# Tuning a helical minibinder against a glycoside hydrolase domain

The starting design is a 63-residue minibinder that lays its second and third helices across the strands and neighbouring loops of its target, a glycoside hydrolase family 97 C-terminal domain-containing protein from Phocaeicola. All structures and binding effects here are model predictions, and experiments might show something different.

The target sequence: MLKYLAEVPTSWDQTIPLAACVGEYAVLAKQKGNTWYIGGLNAWGERTIQVDCSFLPQDKKYTIEIFQDKKRSNKNANLYEHKIMDMDNKNIIEMFMASGGGFVMVIREK

The starting binder: DLEEIEARFEELRRRAREKFDAAGDDRDREAARFALIAITAFEGVDDEEFLRRAYRYIERRLQ

Backbone model:
Amino acid sequence: MLKYLAEVPTSWDQTIPLAACVGEYAVLAKQKGNTWYIGGLNAWGERTIQVDCSFLPQDKKYTIEIFQDKKRSNKNANLYEHKIMDMDNKNIIEMFMASGGGFVMVIREK
Amino acid sequence: DLEEIEARFEELRRRAREKFDAAGDDRDREAARFALIAITAFEGVDDEEFLRRAYRYIERRLQ
């Protein structure tokens, strides 16, 4: 549950709450230089959300590295998927999160 | 309290870095990299409950 994202005193260039549902899940993005770190945390109940990448500058190409839950990873932390692919700000990326799980992404400008 | 969980995040980062540097194969190094990325993504949030959940999430994956 993210109540005060805009008030976090950090060394980050920018912090953006991408999605939040009180008591259910939260997704935030942080920028440091030309790198973005995206993280999602889920409470109870597995869910799938869509991460809209439109917060990224347009007319650029990026690589994205994703660590996400696999089905049944709520009982085994070693059950995760790791992917690297190209993307841009028009992408909408589907993210599964197990109960008590989450995901992380690193996005770098090419 | 926030200061305590924030200190635990810094300790977790040190552990993850140590495991990354000491990794004997690609799987171990990847898992440590995963943890380092997650620490970076979730740290600094002014919400103790969020940070404690993030800590548990990360710690489980660093094992």
């Amino acid at each position: 549950m993210l109540k005060y994202l805009a008030e976090v005193p950090t060394s980050w260039d920018q912090t953006i709450p991408l999605a939040a549902c009180v008591g259910e899940y939260a997704v935030l993005a942080k920028q440091k230089g030309n790198t973005w770190y995206i993280g999602g945390l889920n409470a109870w109940g597995e869910r799938t959300i869509q991460v809209d990448c439109s917060f990224l500058p347009q007319d650029k190409k990026y690589t994205i590295e994703i660590f996400q839950d696999k089905k049944r990873s709520n009982k085994n932390a070693n059950l995760y998927e790791h992917k690297i692919m190209d993307m841009d700000n028009k992408n909408i990326i589907e993210m599964f999160m197990a109960s008590g799980g989450g995901f992380v992404m690193v996005i770098r400008e090419k | 309290d926030l200061e305590e969980i924030e200190a635990r995040f810094e300790e977790l980062r040190r552990r993850a870095r140590e495991k990354f540097d000491a990794a004997g194969d690609d799987r171990d190094r990847e898992a440590a990299r995963f943890a380092l990325i997650a620490i970076t993504a979730f740290e600094g949030v002014d919400d103790e409950e969020f940070l404690r959940r993030a800590y548990r999430y990360i710690e489980r994956r660093l094992q």

On helix 2, the binder's Phe34, Ile37 and Phe42 cover a largely nonpolar surface around target Val104, while Glu30 and Arg33 make polar contacts. The backbone at the end of that helix hydrogen-bonds to target Lys30. From helix 3, Phe50 and Tyr57 rest against target Leu41.

Every substitution below is in the binder, and each mutant is compared with its parent, the best design so far.

## 1. With arginine in place of Phe20 and tyrosine in place of Arg33, how well does the binder bind?

Probably about as well as before, so the parent stays. On helix 2, Arg33 forms a salt bridge with target Glu65. Tyrosine instead hydrogen-bonds to the target's Glu65 and Arg108 and leans on its Phe67, which may be an even trade. Position 20, on helix 1, has no lasting contact in either form.

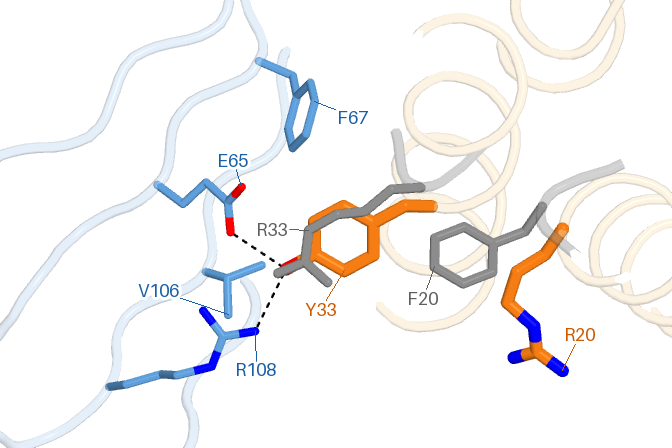
Arginine replacing Phe20 and tyrosine replacing Arg33, with old side chains gray, new ones orange, and target Glu65, Phe67 and Arg108 blue. Throughout, dashed lines are the polar contacts of just the one model drawn; the text counts only contacts that most of the models share.

## 2. Do aspartate in place of Glu30 and proline in place of Asp47 weaken binding?

Yes, predicted binding drops sharply. Glu30 hydrogen-bonds to target Tyr80 and His82, but aspartate, one carbon shorter, only grazes them, and the binder shifts. Proline makes no lasting contact, though it could stiffen its loop unhelpfully, so either change may contribute.

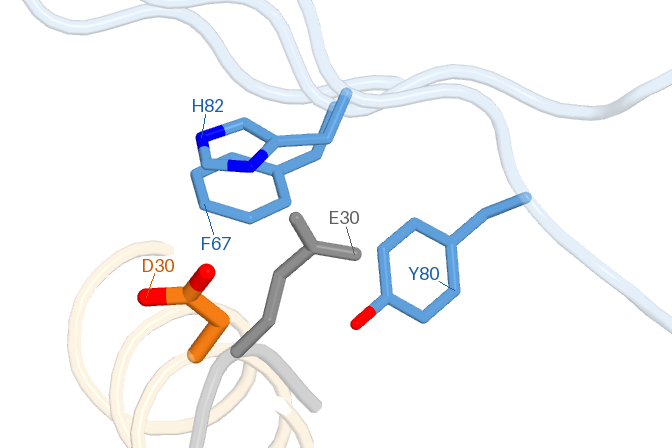
Aspartate replacing Glu30, near target Phe67, Tyr80 and His82.

## 3. What verdict would you give phenylalanine in place of Ala41 and asparagine in place of Ala54?

Strongly unfavourable in the prediction. Ala41, late in helix 2, offers only a backbone hydrogen bond to target Lys30. Phenylalanine fills the space around target Leu28, Tyr37 and Ile38, but the binder moves, that bond goes, and its Ile37 leaves target Phe67 and Val106. The ring may be too bulky, while the polar asparagine on helix 3 finds no real partner.

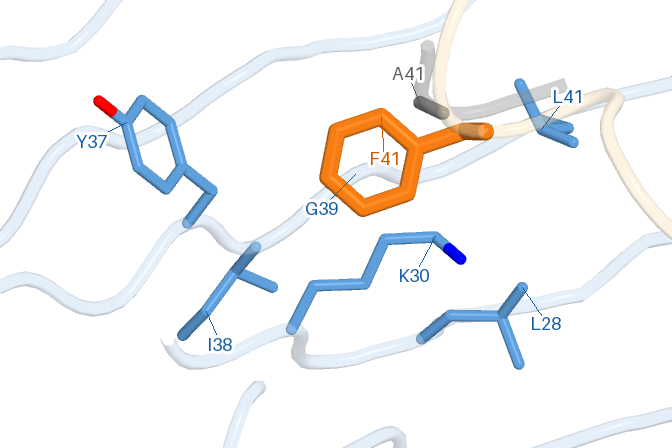
Phenylalanine replacing Ala41 among target Leu28, Lys30, Tyr37 and Ile38, with the old binder laid onto the new pose.

## 4. With phenylalanine in place of Thr40 and isoleucine in place of Asp46, is binding tightened or loosened?

Loosened, by the look of the model. Thr40 on helix 2 sits against target Trp12 and Tyr37. Phenylalanine keeps these neighbours and reaches target Val8, Pro9 and Ser11 too, while isoleucine in the binder's loop engages nothing. The contacts do not explain the decline.

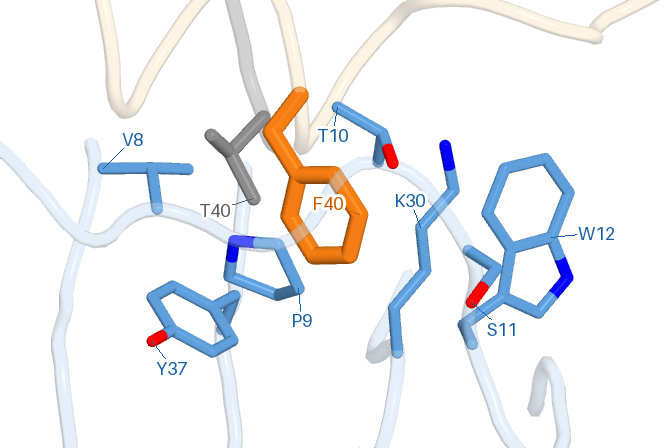
Phenylalanine replacing Thr40, near target Val8, Pro9, Trp12 and Tyr37.

## 5. Are arginine in place of Glu30 and glutamate in place of Asp47 likely to harm binding?

No, they are predicted to be neutral, and the parent stays. Arginine gives up the hydrogen bonds to target Tyr80 and His82 and lies along target Phe67 and His82. Evidently those bonds are not essential, and a long side chain with a polar tip may suffice. Glu47 stays clear of the target.

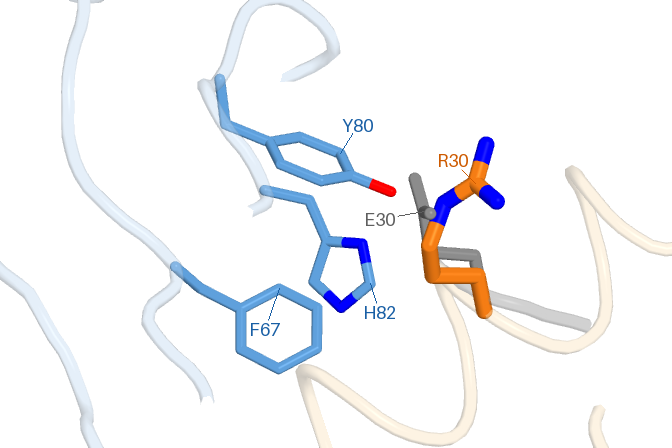
Arginine replacing Glu30, near target Phe67, Tyr80 and His82.

## 6. With alanine in place of Glu43 and phenylalanine in place of Tyr57, how well does the binder bind?

Probably much as before, so neither is kept. Loop residue 43 holds target Lys30 through its backbone, which alanine does equally. Phe57 loses the tyrosine's hydrogen bond to the backbone of target Gly102 but still covers target Leu41, Gly101 and Gly102. The ring seems to matter more than the hydroxyl.

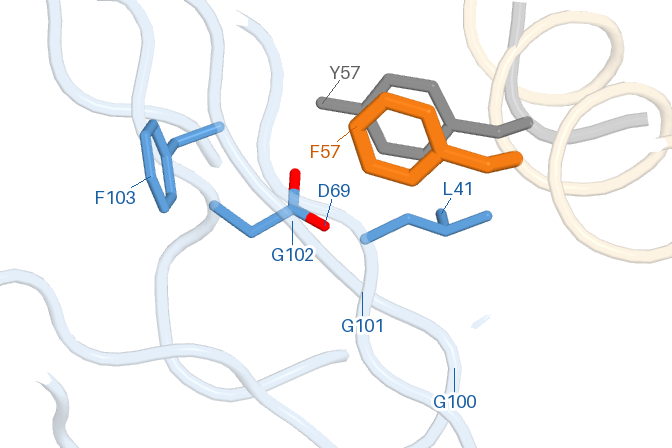
Phenylalanine replacing Tyr57, near target Leu41, Gly101 and Gly102.

## 7. Do lysine in place of Ala38 and glutamine in place of Phe42 weaken binding?

Yes, severely in the prediction, which cannot place the binder reliably. In the parent, Phe42 lies over the target's Gly39, Gly40, Leu41 and Val104, and Ala38 just brushes that valine. Both substitutions bring polar groups to a nonpolar patch, a plausible cause, though there are no trustworthy new contacts to inspect.

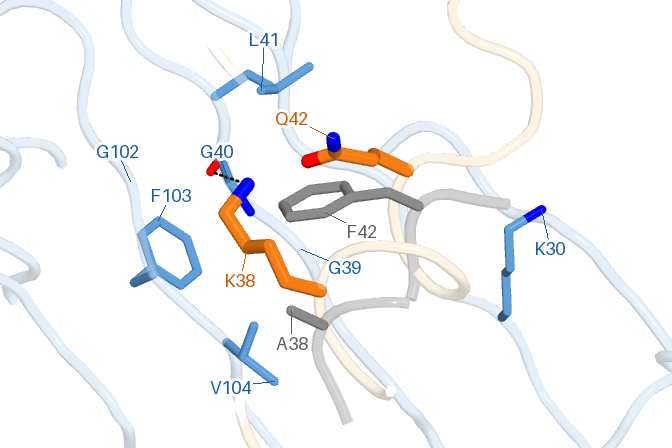
Lysine replacing Ala38 and glutamine replacing Phe42, with target Gly39, Gly40, Leu41 and Val104.

## 8. How would you judge glutamine in place of Phe42 and tyrosine in place of Phe50?

Very unfavourable; predicted binding falls steeply. Gln42 abandons the glycine patch and only skims target Lys30, and the binder settles differently. Tyr50 keeps target Leu41 but exchanges target Leu28 for Ala26. With Gln42 common to this mutant and the previous one, losing the Phe42 ring is the likelier cause.

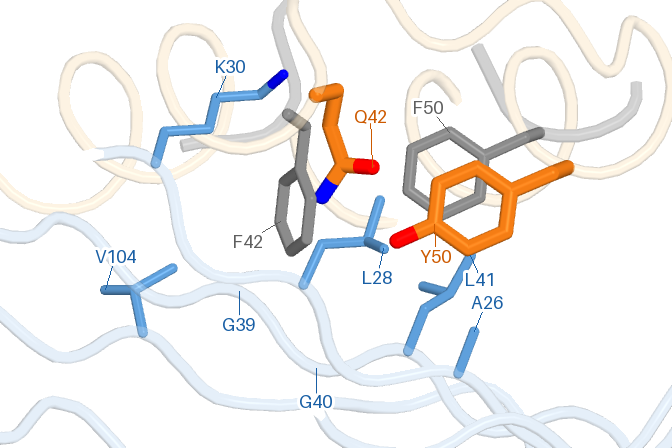
Glutamine replacing Phe42 and tyrosine replacing Phe50, near target Ala26, Leu28, Gly39 and Leu41.

## 9. With methionine in place of Ala41 and leucine in place of Asp46, is binding tightened or loosened?

Seemingly neither, in the model, and the parent stays. Methionine reaches target Trp12, Leu28, Tyr37 and Ile38 but loses alanine's backbone bond to target Lys30. The binder also slides, and its Glu30 and Phe34 no longer nestle against target Tyr80, so gains and losses may cancel. Leu46 makes no lasting contact.

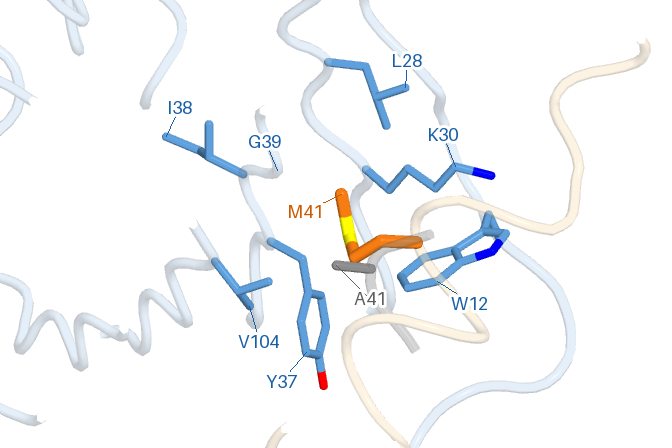
Methionine replacing Ala41, among target Trp12, Leu28, Lys30, Tyr37 and Ile38.

## 10. Are serine in place of Glu18 and leucine in place of Arg61 likely to harm binding?

No, the predicted effect is neutral, and neither is kept. Leucine removes the salt bridge between Arg61, near the end of helix 3, and target Asp69, without finding a new partner. That bridge appears dispensable, as exposed ones often are. Position 18 on helix 1 stays out of the interface.

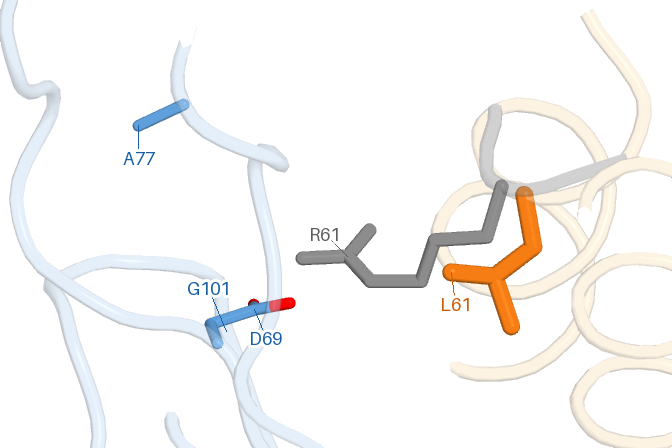
Leucine replacing Arg61, near target Asp69, Ala77 and Gly101.

## 11. With leucine in place of Phe42 and tryptophan in place of Asp46, how well does the binder bind?

Probably far less well than before. Leucine retains target Gly39 and Leu41 but loses Gly40 and Val104. Tryptophan newly touches target Pro17 and Leu28, and its own effect cannot be separated. Glycines leave the target's backbone uncovered, and a flat ring plausibly fits that surface better than either leucine or glutamine.

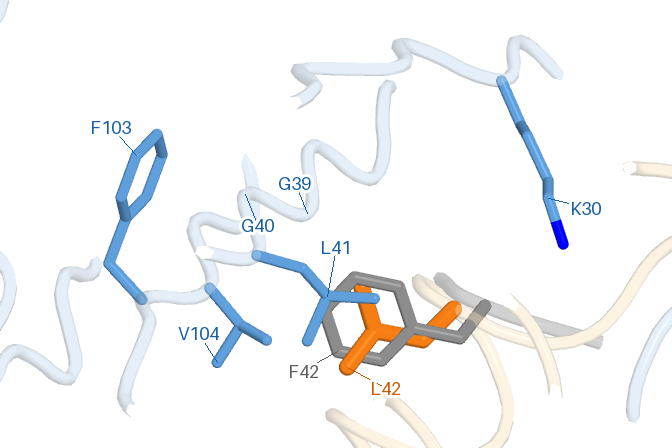
Leucine replacing Phe42, near target Gly39, Gly40, Leu41 and Val104.

## 12. Do leucine in place of Glu30 and isoleucine in place of Arg33 weaken binding?

Yes, the model says they do. Both new side chains lean on target Phe67, but the hydrogen bonds to target Tyr80 and His82 and the salt bridge to target Glu65 disappear. Earlier mutants tolerate arginine at 30 or tyrosine at 33, so this part of helix 2 may need some polar character.

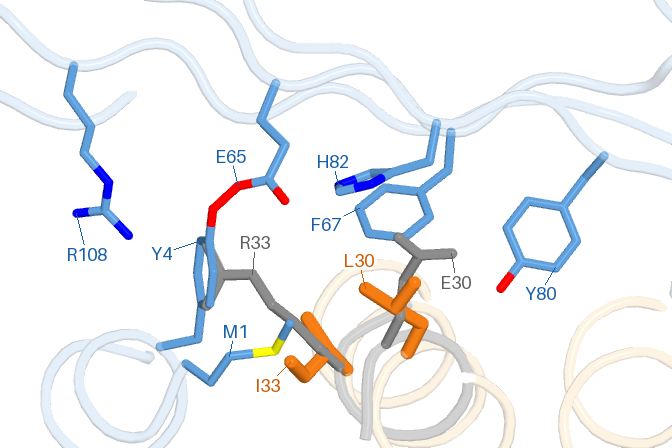
Leucine replacing Glu30 and isoleucine replacing Arg33, near target Glu65, Phe67, Tyr80 and His82.

## 13. What verdict would you give serine in place of Thr40 and valine in place of Ala41?

Favourable; predicted binding goes up, and this mutant becomes the parent. Serine leaves target Trp12 and Tyr37, touches target Val8 and hydrogen-bonds to the backbone of target Pro9. Valine adds nonpolar contact with target Leu28 and Tyr37.

Although the binder shifts, both positions keep their backbone bonds to target Lys30, which phenylalanine and methionine at 41 fail to do. Valine may fill the space without disturbing that anchor, but the credit belongs to the pair.

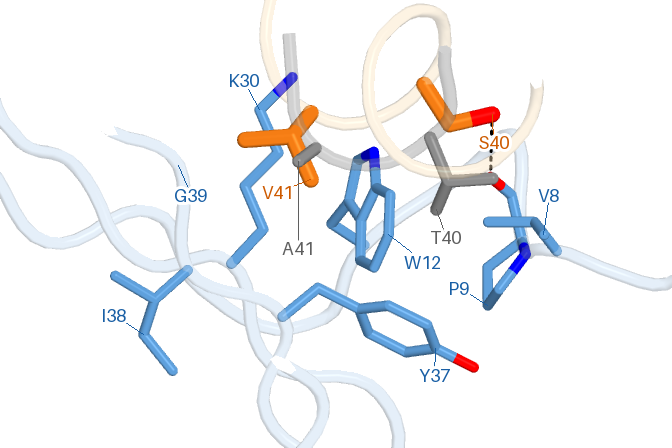
Serine replacing Thr40 and valine replacing Ala41, near target Val8, Pro9, Lys30 and Tyr37.

## 14. With alanine in place of Phe34 and tyrosine in place of Arg61, is binding tightened or loosened?

Tightened, according to the prediction, and both carry forward into the new parent. Phe34 spans target Phe67, Tyr80 and Val104, whereas alanine touches only Phe67. Tyr61 gives up arginine's links to target Asp69 and Ala77 and rests against target Tyr80.

One reading is that trimming helix 2 makes room for a ring from helix 3 to take over at that target tyrosine. Neither substitution is tested alone.

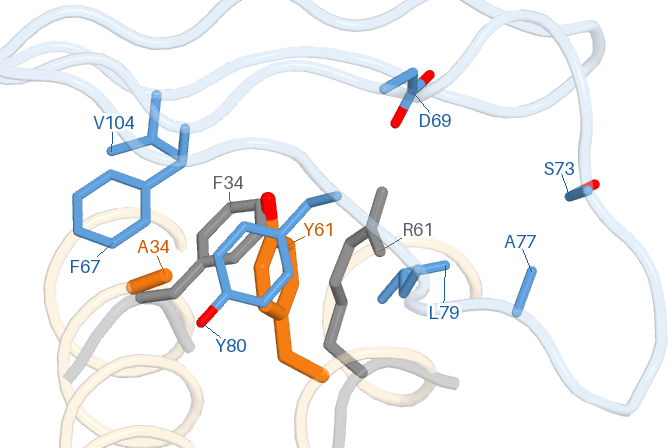
Alanine replacing Phe34 and tyrosine replacing Arg61, near target Phe67, Asp69, Tyr80 and Val104.

## 15. Are glutamine in place of Ala38 and isoleucine in place of Ser40 likely to harm binding?

Yes, they are predicted to be harmful. Isoleucine touches target Val8 and Trp12 but cannot make serine's hydrogen bond to target Pro9. Glutamine presses a polar side chain against target Val104, which alanine only brushes. Either could be costly, and both results echo earlier mutants with larger residues at these positions.

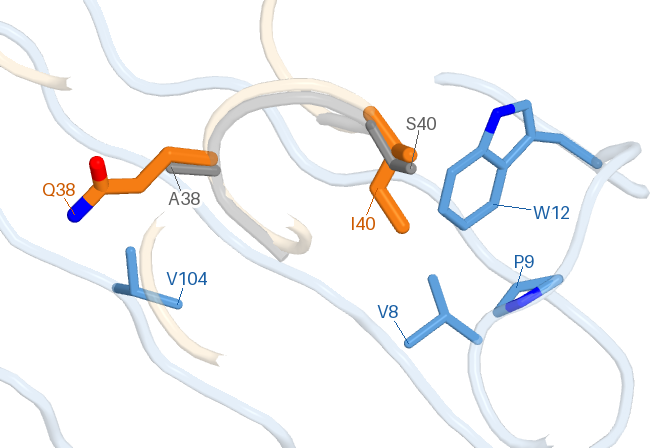
Glutamine replacing Ala38 and isoleucine replacing Ser40, near target Val8, Pro9, Trp12 and Val104.

## 16. With tryptophan in place of Arg13 and valine in place of Ala54, how well does the binder bind?

Probably less well than before. Position 13 on helix 1 goes from no lasting contact to grazing target Val8, and valine meets target Leu41 just as alanine does. The contacts offer no clear explanation, though branched valine is generally less comfortable in a helix.

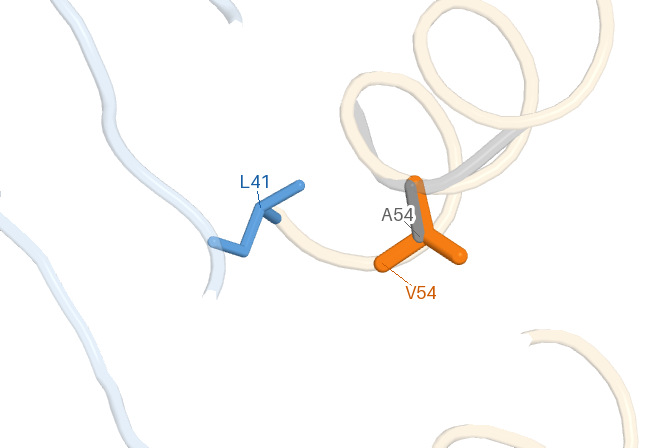
Valine replacing Ala54, beside target Leu41.

## 17. Do proline in place of Leu36 and arginine in place of Tyr57 weaken binding?

Yes, and the predicted loss is large. Arginine gains a salt bridge with target Asp69 but loses the ring's contact with target Gly102 and the hydrogen bonds to the backbone there. Leu36 hardly meets the target. Proline reaches target Tyr4 but may distort helix 2, whose Arg27 and Glu30 lose their hydrogen bonds to target Tyr80.

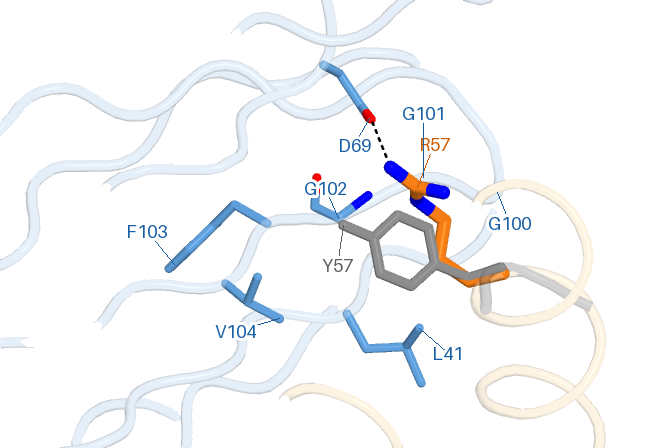
Arginine replacing Tyr57, near target Leu41, Asp69, Gly101 and Gly102.

## 18. How would you judge phenylalanine in place of Glu30 and serine in place of Ala34?

Unfavourable; predicted binding goes down. Phenylalanine lies against target Phe67 and His82 without glutamate's hydrogen bonds, much as leucine does in mutant 12. Serine keeps alanine's contact with target Phe67 but puts a hydroxyl beside a nonpolar ring. Both changes may contribute.

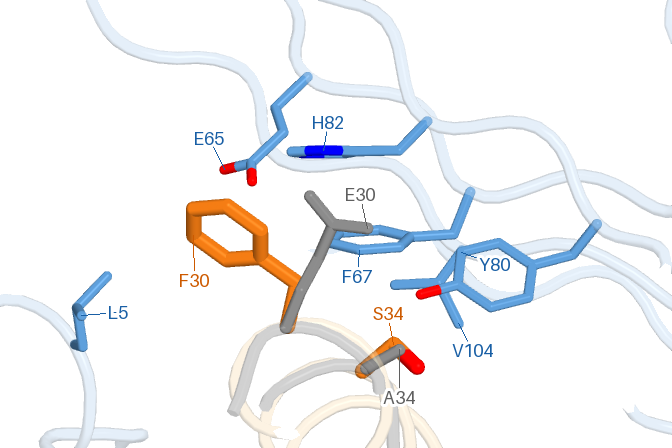
Phenylalanine replacing Glu30 and serine replacing Ala34, near target Phe67, Tyr80 and His82.

## The best design

Mutant 14 is the best overall, with a confidently modelled interface and better predicted binding than the start. It carries alanine in place of Phe34, serine in place of Thr40, valine in place of Ala41 and tyrosine in place of Arg61.

Its sequence: DLEEIEARFEELRRRAREKFDAAGDDRDREAARAALIAISVFEGVDDEEFLRRAYRYIERYLQ

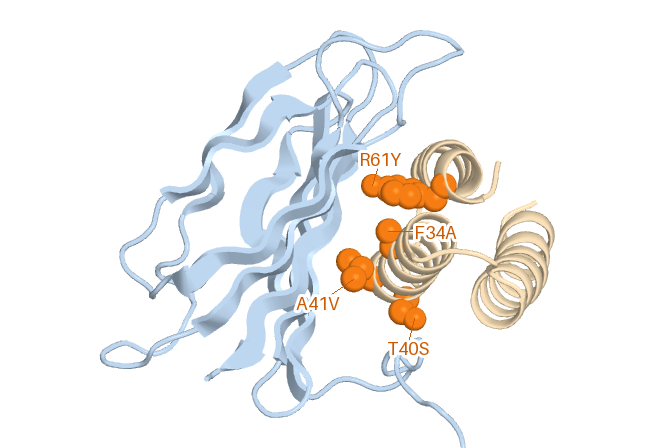
The final complex, with the target pale blue, the binder pale orange and side chains that differ from the start as orange spheres.

## What this target wants

The predictions favor flat rings over the target's glycines: binder Phe42 on target Gly39 and Gly40, and tyrosine or phenylalanine at binder position 57 on target Gly101 and Gly102. Target Leu41 is shared by both rings and by the binder's Phe50, while the binder's Ile37 covers target Val104 and Val106.

At the end of helix 2, they favor a small Ser40 with a compact, nonpolar Val41, preserving the backbone bonds to target Lys30. Near target Phe67 and Tyr80, they favor Ala34 paired with Tyr61. Binder positions 30 and 33 appear to suit long side chains with polar tips, facing target His82 and Glu65.

Since every mutant carries paired substitutions, the warnings are inferences. The predictions argue against losing the ring at 42 or 57, placing bulky residues at 40 or a ring at 41, enlarging Ala38 or Ala54, shortening Glu30 or making it nonpolar, and putting proline inside helix 2.